# Substitutions in a minibinder against a tetratricopeptide repeat protein

The target is a tetratricopeptide repeat protein from Planctomycetota, and the binder is a small two-helix protein.

Target sequence: MHARNSILRYLVPALSIGLLYLSTAGCSPSAEVKSQEDVTQGDEKLSEVDAMQRVEAVTDNDYSKMTQVDPNLKQEAMADYDKAIQEDPKNADAWYARGFAQLSHGDAMLKAVEDLTMAIDLKPDYAQAYLMRGRAYEALGDMVQAKADRAKALELQPGID

Starting binder sequence: MTEHEQVFLATNLARFVYEARMRRAERKGASEEEYARIEQEFRDSMEKLRKKMEEVEEEEAAQ

The two are predicted to dock like this:
């Protein structure tokens, strides 16, 4: 009744401590799940805006409508992303989603850079975040940073752009 | 994209918008008036898209 059983006796408390440590080491699983649910809800709202703009552009023969923003539904999507960040500030996808929305559905390019920078700090291999930050820098006229970010995105994921 | 492809895509997007609005309305417990508004907007969009497709097909037939 030695060696193997003695090791199991001592390892079980270590496994329990490891399980407790994992459950308290970061945000709770419900916070991570809730944060991602809020990202998904924001993404659905912006997808609806984009879709409806395409429908109206086609039916009205006015393709400038594809660049128009529905401020009510966009504002609701931004609130979803704000909530996702508050629920889990380590969710790189929430920071990316807010930064992407500011770039694609707004004119707050400096805020897009800030949010995409946070996504990159949280996930240094986030190729899409580099690509989008490069586009935000280009819109701001910072061609040095735009080129650096595009190069990094292509390094991480060839063919991304 | 050809005009046919644009109208076809827009028709599929109109269905997506309808379904998204209905799902959101159901989650929020929307009123019967809100459901009726969503359905009317969808019917209006589909009628406009049907007419647009007829215009595109007539233009092609004239060539």
């Amino acid at each position: 009744m030695h060696a193997r059983n003695s090791i199991l006796r001592y390892l079980v408390p270590a496994l329990s401590i490891g399980l407790l440590y994992l459950s308290t080491a970061g945000c709770s699983p419900s916070a991570e799940v809730k944060s991602q649910e809020d990202v998904t809800q924001g993404d659905e709202k912006l997808s609806e805006v984009d879709a409806m703009q395409r429908v109206e552009a086609v039916t009205d023969n006015d393709y400038s409508k594809m660049t128009q923003v529905d401020p009510n539904l966009k504002q609701e999507a931004m609130a979803d992303y704000d909530k996702a960040i508050q629920e889990d500030p380590k969710n790189a996808d929430a920071w990316y989603a807010r930064g992407f929305a500011q770039l694609s559905h707004g004119d707050a390019m400096l805020k897009a850079v800030e949010d995409l920078t946070m996504a990159i700090d949280l996930k240094p291999d986030y190729a899409q975040a580099y690509l989008m930050r490069g586009r935000a820098y280009e819109a701001l006229g910072d061609m040095v940073q735009a080129k650096a970010d595009r190069a990094k995105a292509l390094e991480l994921q060839p063919g991304i752009d | 994209m050809t005009e046919h492809e644009q109208v076809f895509l827009a028709t599929n997007l109109a269905r997506f918008v309808y379904e998204a609005r209905m799902r959101r309305a159901e989650r929020k417990g929307a009123s019967e008036e809100e459901y009726a508004r969503i359905e009317q907007e969808f019917r209006d969009s589909m009628e406009k898209l049907r007419k647009k497709m007829e215009e595109v097909e007539e233009e092609e037939a004239a060539q």

No laboratory measurements stand behind this account: the structures and the effects on binding are all computational predictions.

## S to A at position 45

The starting design was the first incumbent, the design each new variant had to beat. Its S45, on the binder's second helix, made only slight contact with the target's M52 and V55. The substitution removed the hydroxyl and left a small, nonpolar side chain.

This variant was far inferior by the score, so the incumbent stayed. A45 now touched the target's M66, as did the binder's V17 and R21. Meanwhile, binder Q6 lost its hydrogen bond to Y63, K52 lost its hydrogen bond to N61, and K48 left T59. Those lost polar contacts may explain part of the drop, though a change this small gives no obvious reason for so large an effect.

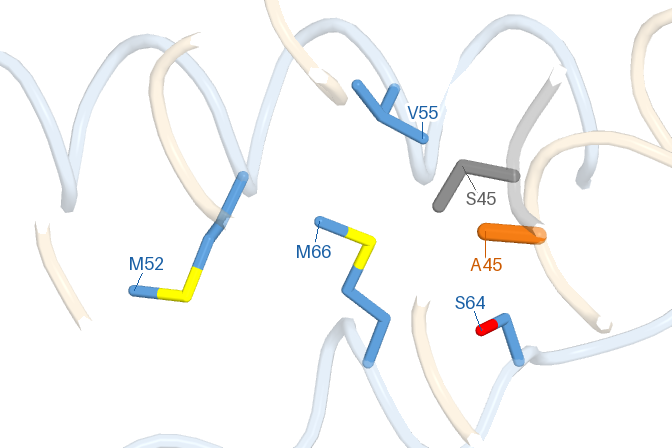
Close-up of S to A at position 45, with the old side chain in gray, the new one in orange and target residues M52, V55, S64 and M66 in blue. Throughout, dashed lines are the polar contacts of just the one model drawn; some don't hold up in repeat predictions, and the text doesn't count them.

## L to K at position 9

L9 sits on the binder's first helix, where it only grazed the target's R54. Lysine replaced this greasy side chain with a long, positively charged one.

The variant came out ahead in the prediction and became the new incumbent, carrying K9 forward. The contacts do not explain why: K9 settled on no target residue, and the hydrogen bonds from binder Q6 to Y63 and from K52 to N61 disappeared. The one gain was contact between binder R21 and the target's E48. Perhaps a charged side chain simply suits an exposed position better than a leucine with little to bury against.

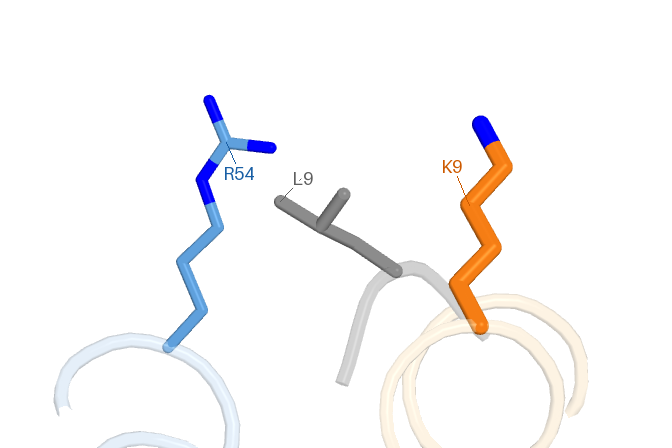
Close-up of L to K at position 9, with target residue R54.

## E to Q at position 26

E26, also on the first helix, had no steady contact with the target. Glutamine keeps nearly the same shape but removes the negative charge.

Computed binding was essentially unchanged, and the incumbent was retained. Q26 did not reach the target either, so the charge at this position probably has little influence on the interface.

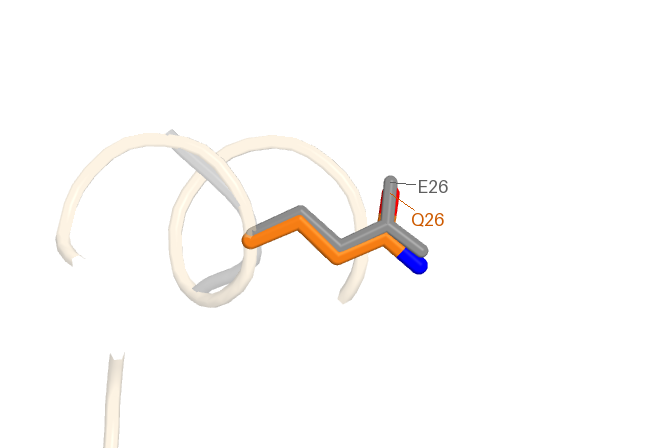
Close-up of E to Q at position 26, with the old binder laid onto the new pose and no target residue near enough to be drawn.

## K to G at position 48

On the second helix, K48 lay against the target's T59 and formed a salt bridge with D60. Glycine has no side chain with which to do either.

Computed binding went down, and K48 was kept. G48 had only faint contact with T59, and the salt bridge was gone. Losing a positive charge beside an aspartate is a plausible reason for the decline.

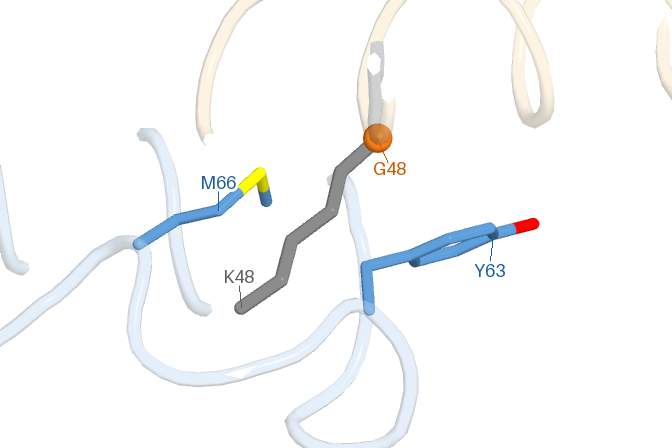
Close-up of K to G at position 48, with the old binder laid onto the new pose and target residues Y63 and M66.

## F to W at position 16

F16 points from the first helix toward the target, where it rested against S47 and A51. Tryptophan is also aromatic, but larger.

The score put this variant level with the incumbent, which therefore stayed in place. W16 kept both neighbors and added contact with the target's E48. The likely reading is that either aromatic ring can fill this space, and that the extra contact was worth little.

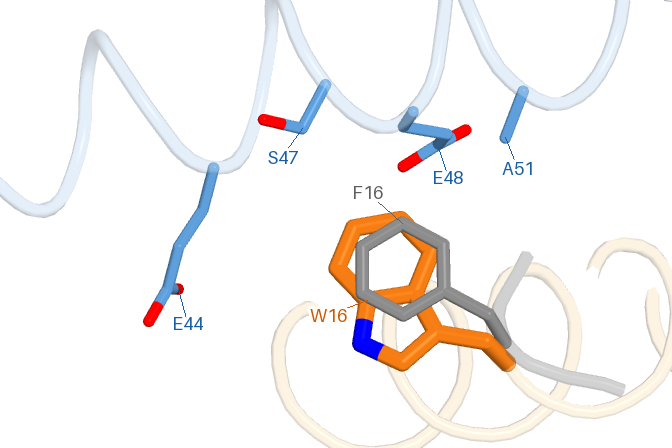
Close-up of F to W at position 16, with target residues E44, S47, E48 and A51.

## V to L at position 17

One residue along the first helix, V17 touched the target's E48, A51 and M52. Leucine is just as greasy and slightly longer.

Even so, the variant fell far behind in the prediction, and V17 remained. L17 held on to E48 and M52 but lost A51. Nearby, binder A20 moved against E48, while R21 lost both its contact and its salt bridge with that same glutamate. The broken salt bridge may account for some of the loss.

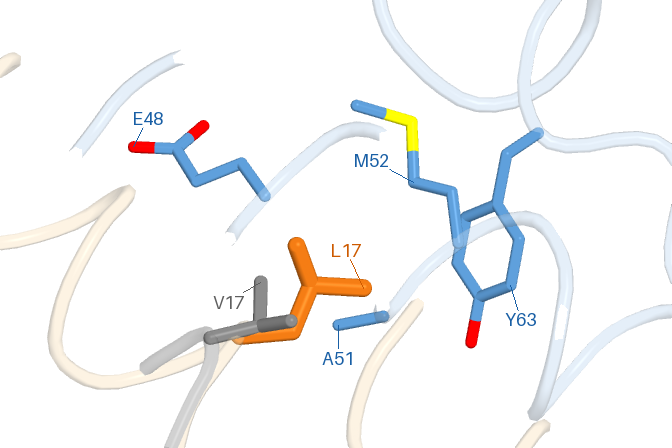
Close-up of V to L at position 17, with target residues E48, A51, M52 and Y63.

## A to L at position 14

A14, on the first helix, brushed the target's V55. Leucine put a much bulkier side chain in its place.

This variant was inferior by the score, and the incumbent held. L14 reached the target's M66, but the whole binder shifted in the model. Binder R21 gained contact with M66 and a hydrogen bond to its backbone, and R27 met Q41, while V17 lost A51 and K48 lost T59. The added bulk may have pushed the helix away from an arrangement that suited it better.

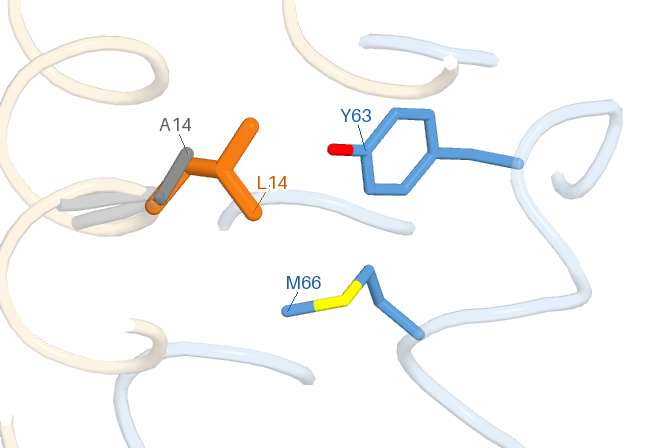
Close-up of A to L at position 14, with the old binder laid onto the new pose and target residues Y63 and M66.

## A to L at position 10

One helical turn earlier, A10 nestled against the target's V55 and V58. The same exchange of a small side chain for a larger one was made here.

Computed binding went down sharply, so A10 stayed. L10 touched R54 and V58 but no longer V55, and the binder's pose moved. Binder A14 took up contact with V55, and F16 and A20 with E48; in exchange, F16 lost S47, and V17 and R21 lost their packing against E48. Leucine was probably too large for the space the alanine had occupied.

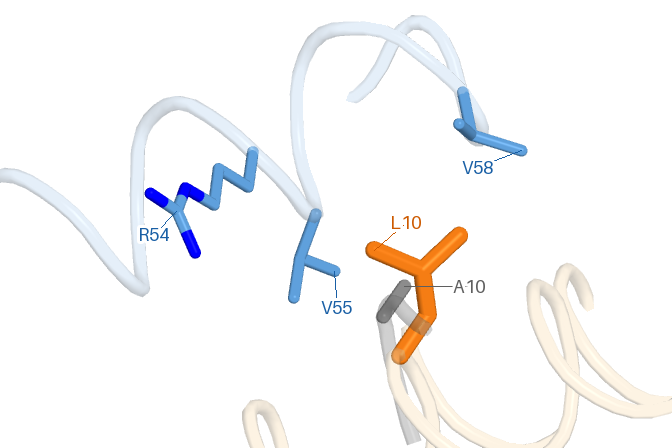
Close-up of A to L at position 10, with target residues R54, V55 and V58.

## K to H at position 48

This variant returned to K48, which still contacted T59 and paired with D60 on the target. Histidine is shorter than lysine and mostly uncharged at neutral pH.

It was far inferior by the score, and lysine was retained. H48 had only marginal contact with the target's Y63, and the pose shifted. Binder K52 formed its own salt bridge with D60, and V7 met V58, yet neither offset the change. As with glycine, the loss of lysine's reach and charge is a reasonable suspect.

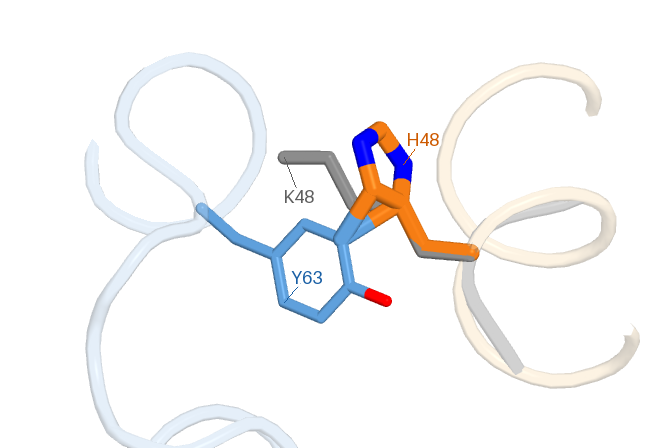
Close-up of K to H at position 48, with the old binder laid onto the new pose and target residue Y63.

## R to Y at position 15

R15, on the first helix, made no steady contact with the target. Tyrosine exchanged its charge for an aromatic ring.

The variant was superior by the score and became the incumbent, now with K9 and Y15. In a shifted pose, Y15 lay against the target's F100, L131, M132 and R135. Binder F8 joined in, touching R135 and E138 and making a hydrogen bond to R135 through its backbone, while F16 gave up S47. An aromatic ring is a natural partner for a surface lined with F100, L131 and M132, which probably favored the change.

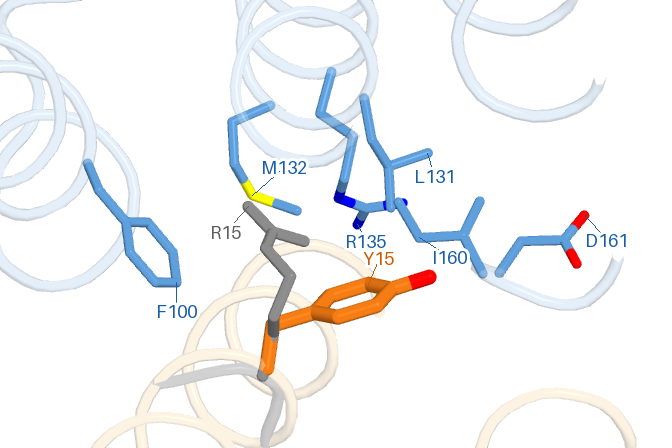
Close-up of R to Y at position 15, with the old binder laid onto the new pose and target residues F100, L131, M132, R135, I160 and D161.

## F to V at position 8

In the new incumbent, F8 rested on the target's R135, E138 and A139, and its backbone hydrogen-bonded to R135. Valine is smaller and has no ring.

Computed binding dropped by a large margin, and F8 was kept. V8 had only a weak contact with R135, and the backbone hydrogen bond was lost as well. Valine is probably too small to cover the surface that phenylalanine did.

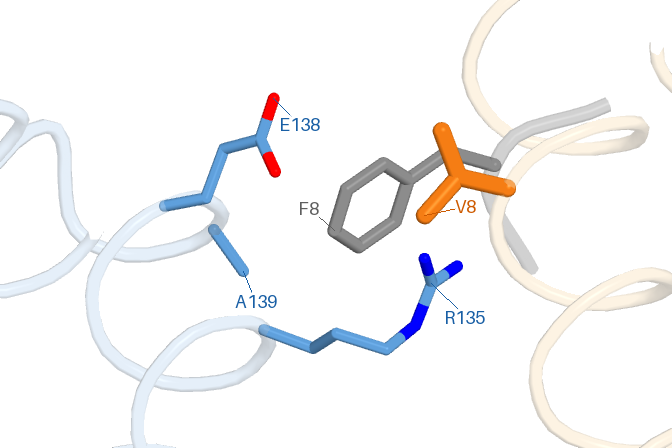
Close-up of F to V at position 8, with target residues R135, E138 and A139.

## Q to F at position 6

Near the start of the first helix, Q6 formed a hydrogen bond with the target's Y63. Phenylalanine cannot do that through its side chain, but it offers a broad, greasy ring.

This variant came out ahead in the prediction, and F6 joined K9 and Y15 in the incumbent. F6 lay against Y63 and M66. Around it, binder E3 touched Y63, L13 reached M66 and A14 met V55. Nonpolar contact with an aromatic residue and a methionine likely outweighed the lost hydrogen bond.

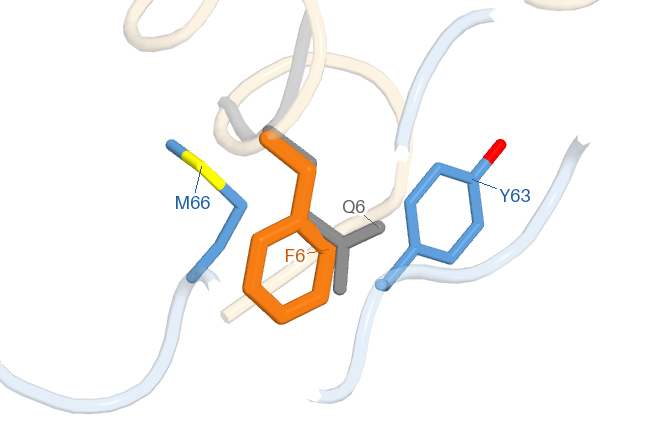
Close-up of Q to F at position 6, with target residues Y63 and M66.

## V to Y at position 17

V17 now touched the target's A51 and M52. Tyrosine is far larger and carries a hydroxyl.

The two designs tied in the prediction, so the incumbent stayed. Y17 kept A51 but lost M52. Elsewhere, binder V7 gained V58, F16 gained S104 and L49 gained V55, while L13 lost A51, A14 lost V55 and F16 lost E48. These gains and losses may roughly cancel.

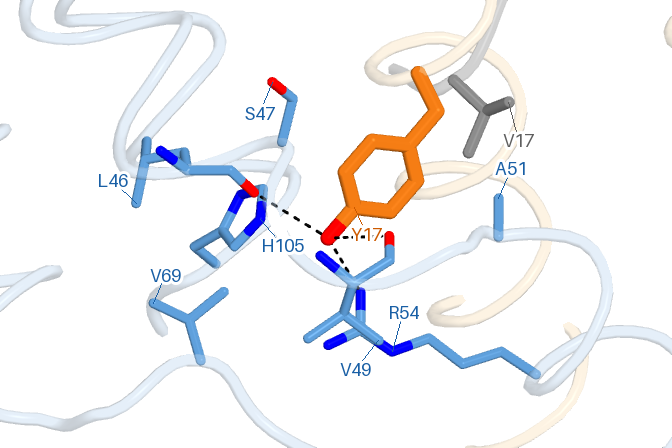
Close-up of V to Y at position 17, with target residues L46, S47, V49, A51, R54, V69 and H105.

## E to D at position 19

E19, on the first helix, hydrogen-bonded to the target's Y96 and lay against Y96 and F100. Aspartate keeps the negative charge on a shorter side chain.

Computed binding barely moved, and E19 remained. D19 still touched F100 but no longer reached Y96, as its shorter length would suggest. That hydrogen bond therefore seems to contribute little to the prediction.

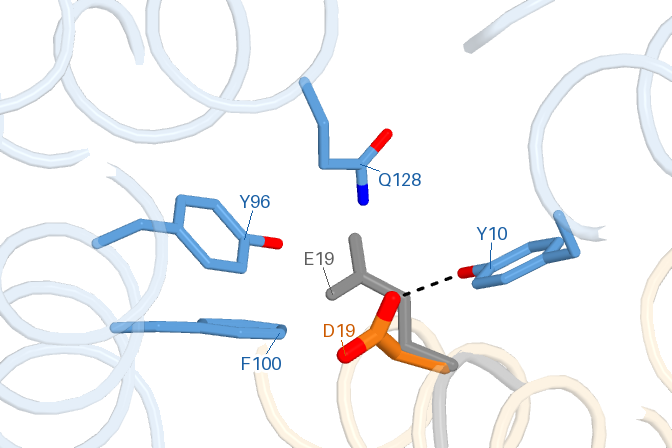
Close-up of E to D at position 19, with target residues Y10, Y96, F100 and Q128.

## L to P at position 13

L13 sat at the center of the first helix's contact surface, touching the target's A51, R54, M66, S104 and H105. Proline is also nonpolar, but it is poorly suited to the middle of a helix.

The variant was far inferior by the score, and L13 stayed. The model could not place this binder on the target with confidence, so no new contacts can be read. Proline probably disrupted the helix that presents most of the interface.

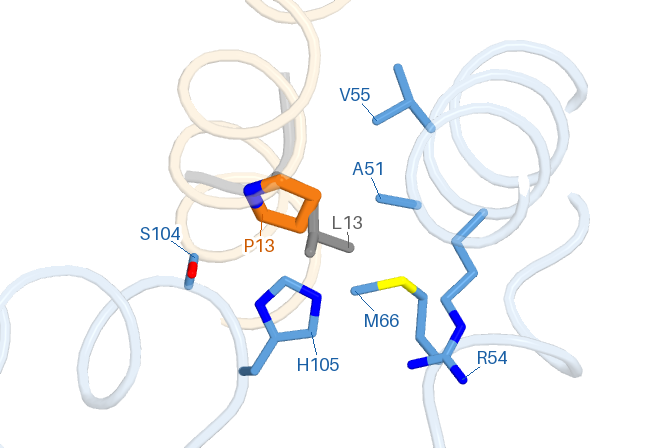
Close-up of L to P at position 13, with the variant laid onto the earlier design's pose and target residues A51, R54, V55, M66, S104 and H105.

## F to E at position 16

By this stage F16 touched the target's L46, E48, A51, F100 and H105. Glutamate replaced its ring with a negatively charged side chain.

The variant finished far behind in the prediction, and F16 was retained. Again the model gave no placement it could trust. A negative charge is a poor match for nonpolar neighbors and for the target's own E48, which may be why the aromatic was preferred.

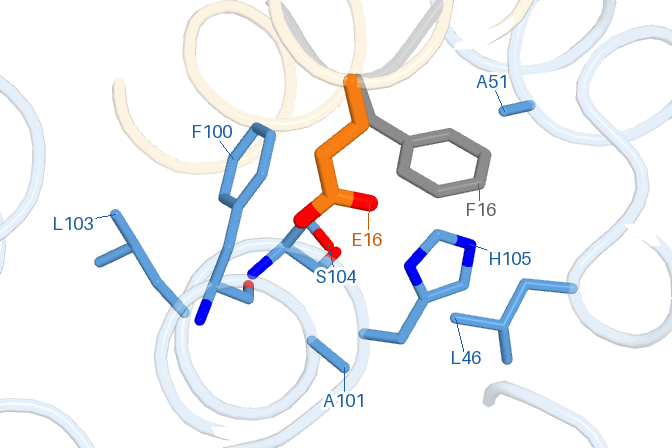
Close-up of F to E at position 16, with the variant laid onto the earlier design's pose and target residues L46, A51, F100, A101, L103, S104 and H105.

## N to L at position 12

N12, on the first helix, hydrogen-bonded to the backbone of the target's L103 and to R135, and it also lay against L103 and S104. Leucine is similar in size but cannot hydrogen-bond through its side chain.

Computed binding went down, leaving N12 in place. L12 still touched L103, S104 and R135. Binder K9 picked up a hydrogen bond to the backbone of L103, but F8 lost its backbone hydrogen bond to R135, and T11 and Y15 lost contact with that arginine. The missing polar interactions are the likeliest cause.

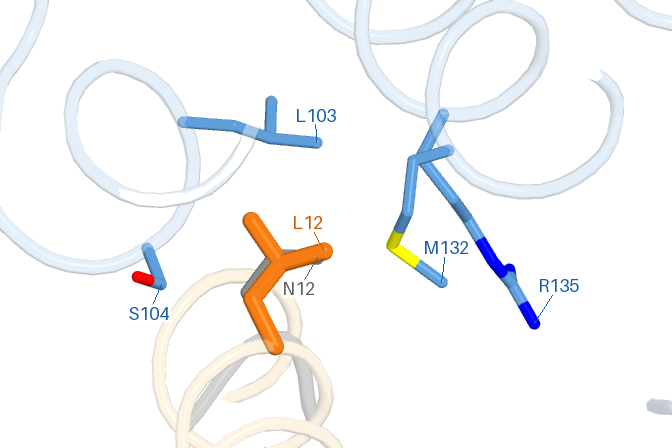
Close-up of N to L at position 12, with target residues L103, S104, M132 and R135.

## N to Y at position 12

The same asparagine, with the same contacts, was next replaced by tyrosine, which is much larger and aromatic.

This variant was inferior by a wide margin, and the incumbent stood. Y12 touched F100, L103, S104 and R135 on the target, but neither of the asparagine's hydrogen bonds remained. Binder F8 again lost its backbone hydrogen bond to R135, T11 lost R135 and A14 lost V55, while V7 gained V58. More contact with F100 evidently did not make up for the lost polar interactions.

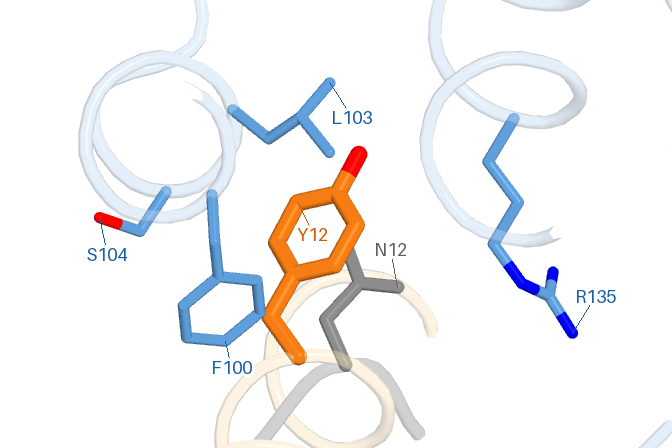
Close-up of N to Y at position 12, with target residues F100, L103, S104 and R135.

## The final design

The best design overall is the last incumbent, which combines L to K at position 9, R to Y at position 15 and Q to F at position 6. Its computed binding is far superior to that of the starting design.

Final binder sequence: MTEHEFVFKATNLAYFVYEARMRRAERKGASEEEYARIEQEFRDSMEKLRKKMEEVEEEEAAQ

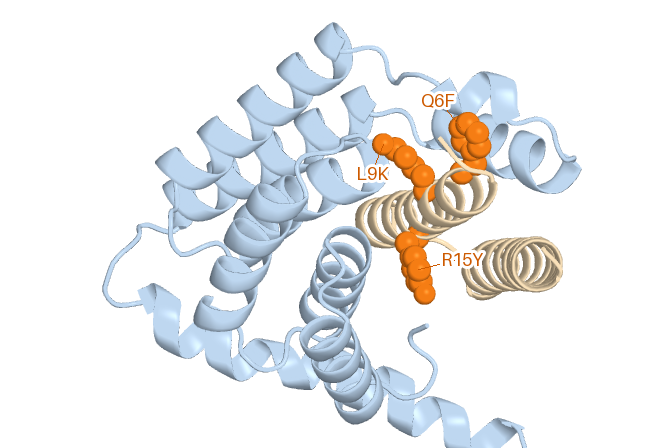
The whole final complex, with the target in pale blue, the binder in pale orange and the side chains that differ from the start shown as orange spheres.

## What this target wants from a binder

The predictions favor a first helix that carries most of the interface, with aromatic side chains at several points. Position 15 gained from a tyrosine against the target's F100, L131 and M132, and position 6 from a phenylalanine against Y63 and M66. Position 8 favored phenylalanine over valine. Position 16 accepted phenylalanine or tryptophan, but not glutamate.

Bulk is not welcome everywhere. Positions 10 and 14 favored alanine over leucine. Position 17 follows no simple size rule, since leucine did badly there while the larger tyrosine matched valine. Position 13 should avoid proline, though no other side chain was tried there.

Polar groups matter in particular places. Position 12 favored asparagine, which hydrogen-bonds to the target's L103 backbone and R135, over both leucine and tyrosine. Position 48 favored lysine, near the target's D60, over glycine and histidine. Lysine also did better than leucine at position 9; in the final model it pairs with the target's D107, although no such contact appeared when it was introduced. Binder arginines 21, 23, 24 and 27 face the target's acidic D43, E44 and E48, a sensible pairing of charges that was never tested by replacing them.

Positions 19 and 26 tolerated the conservative changes tried. Serine was favored at position 45, for reasons the contacts leave unclear.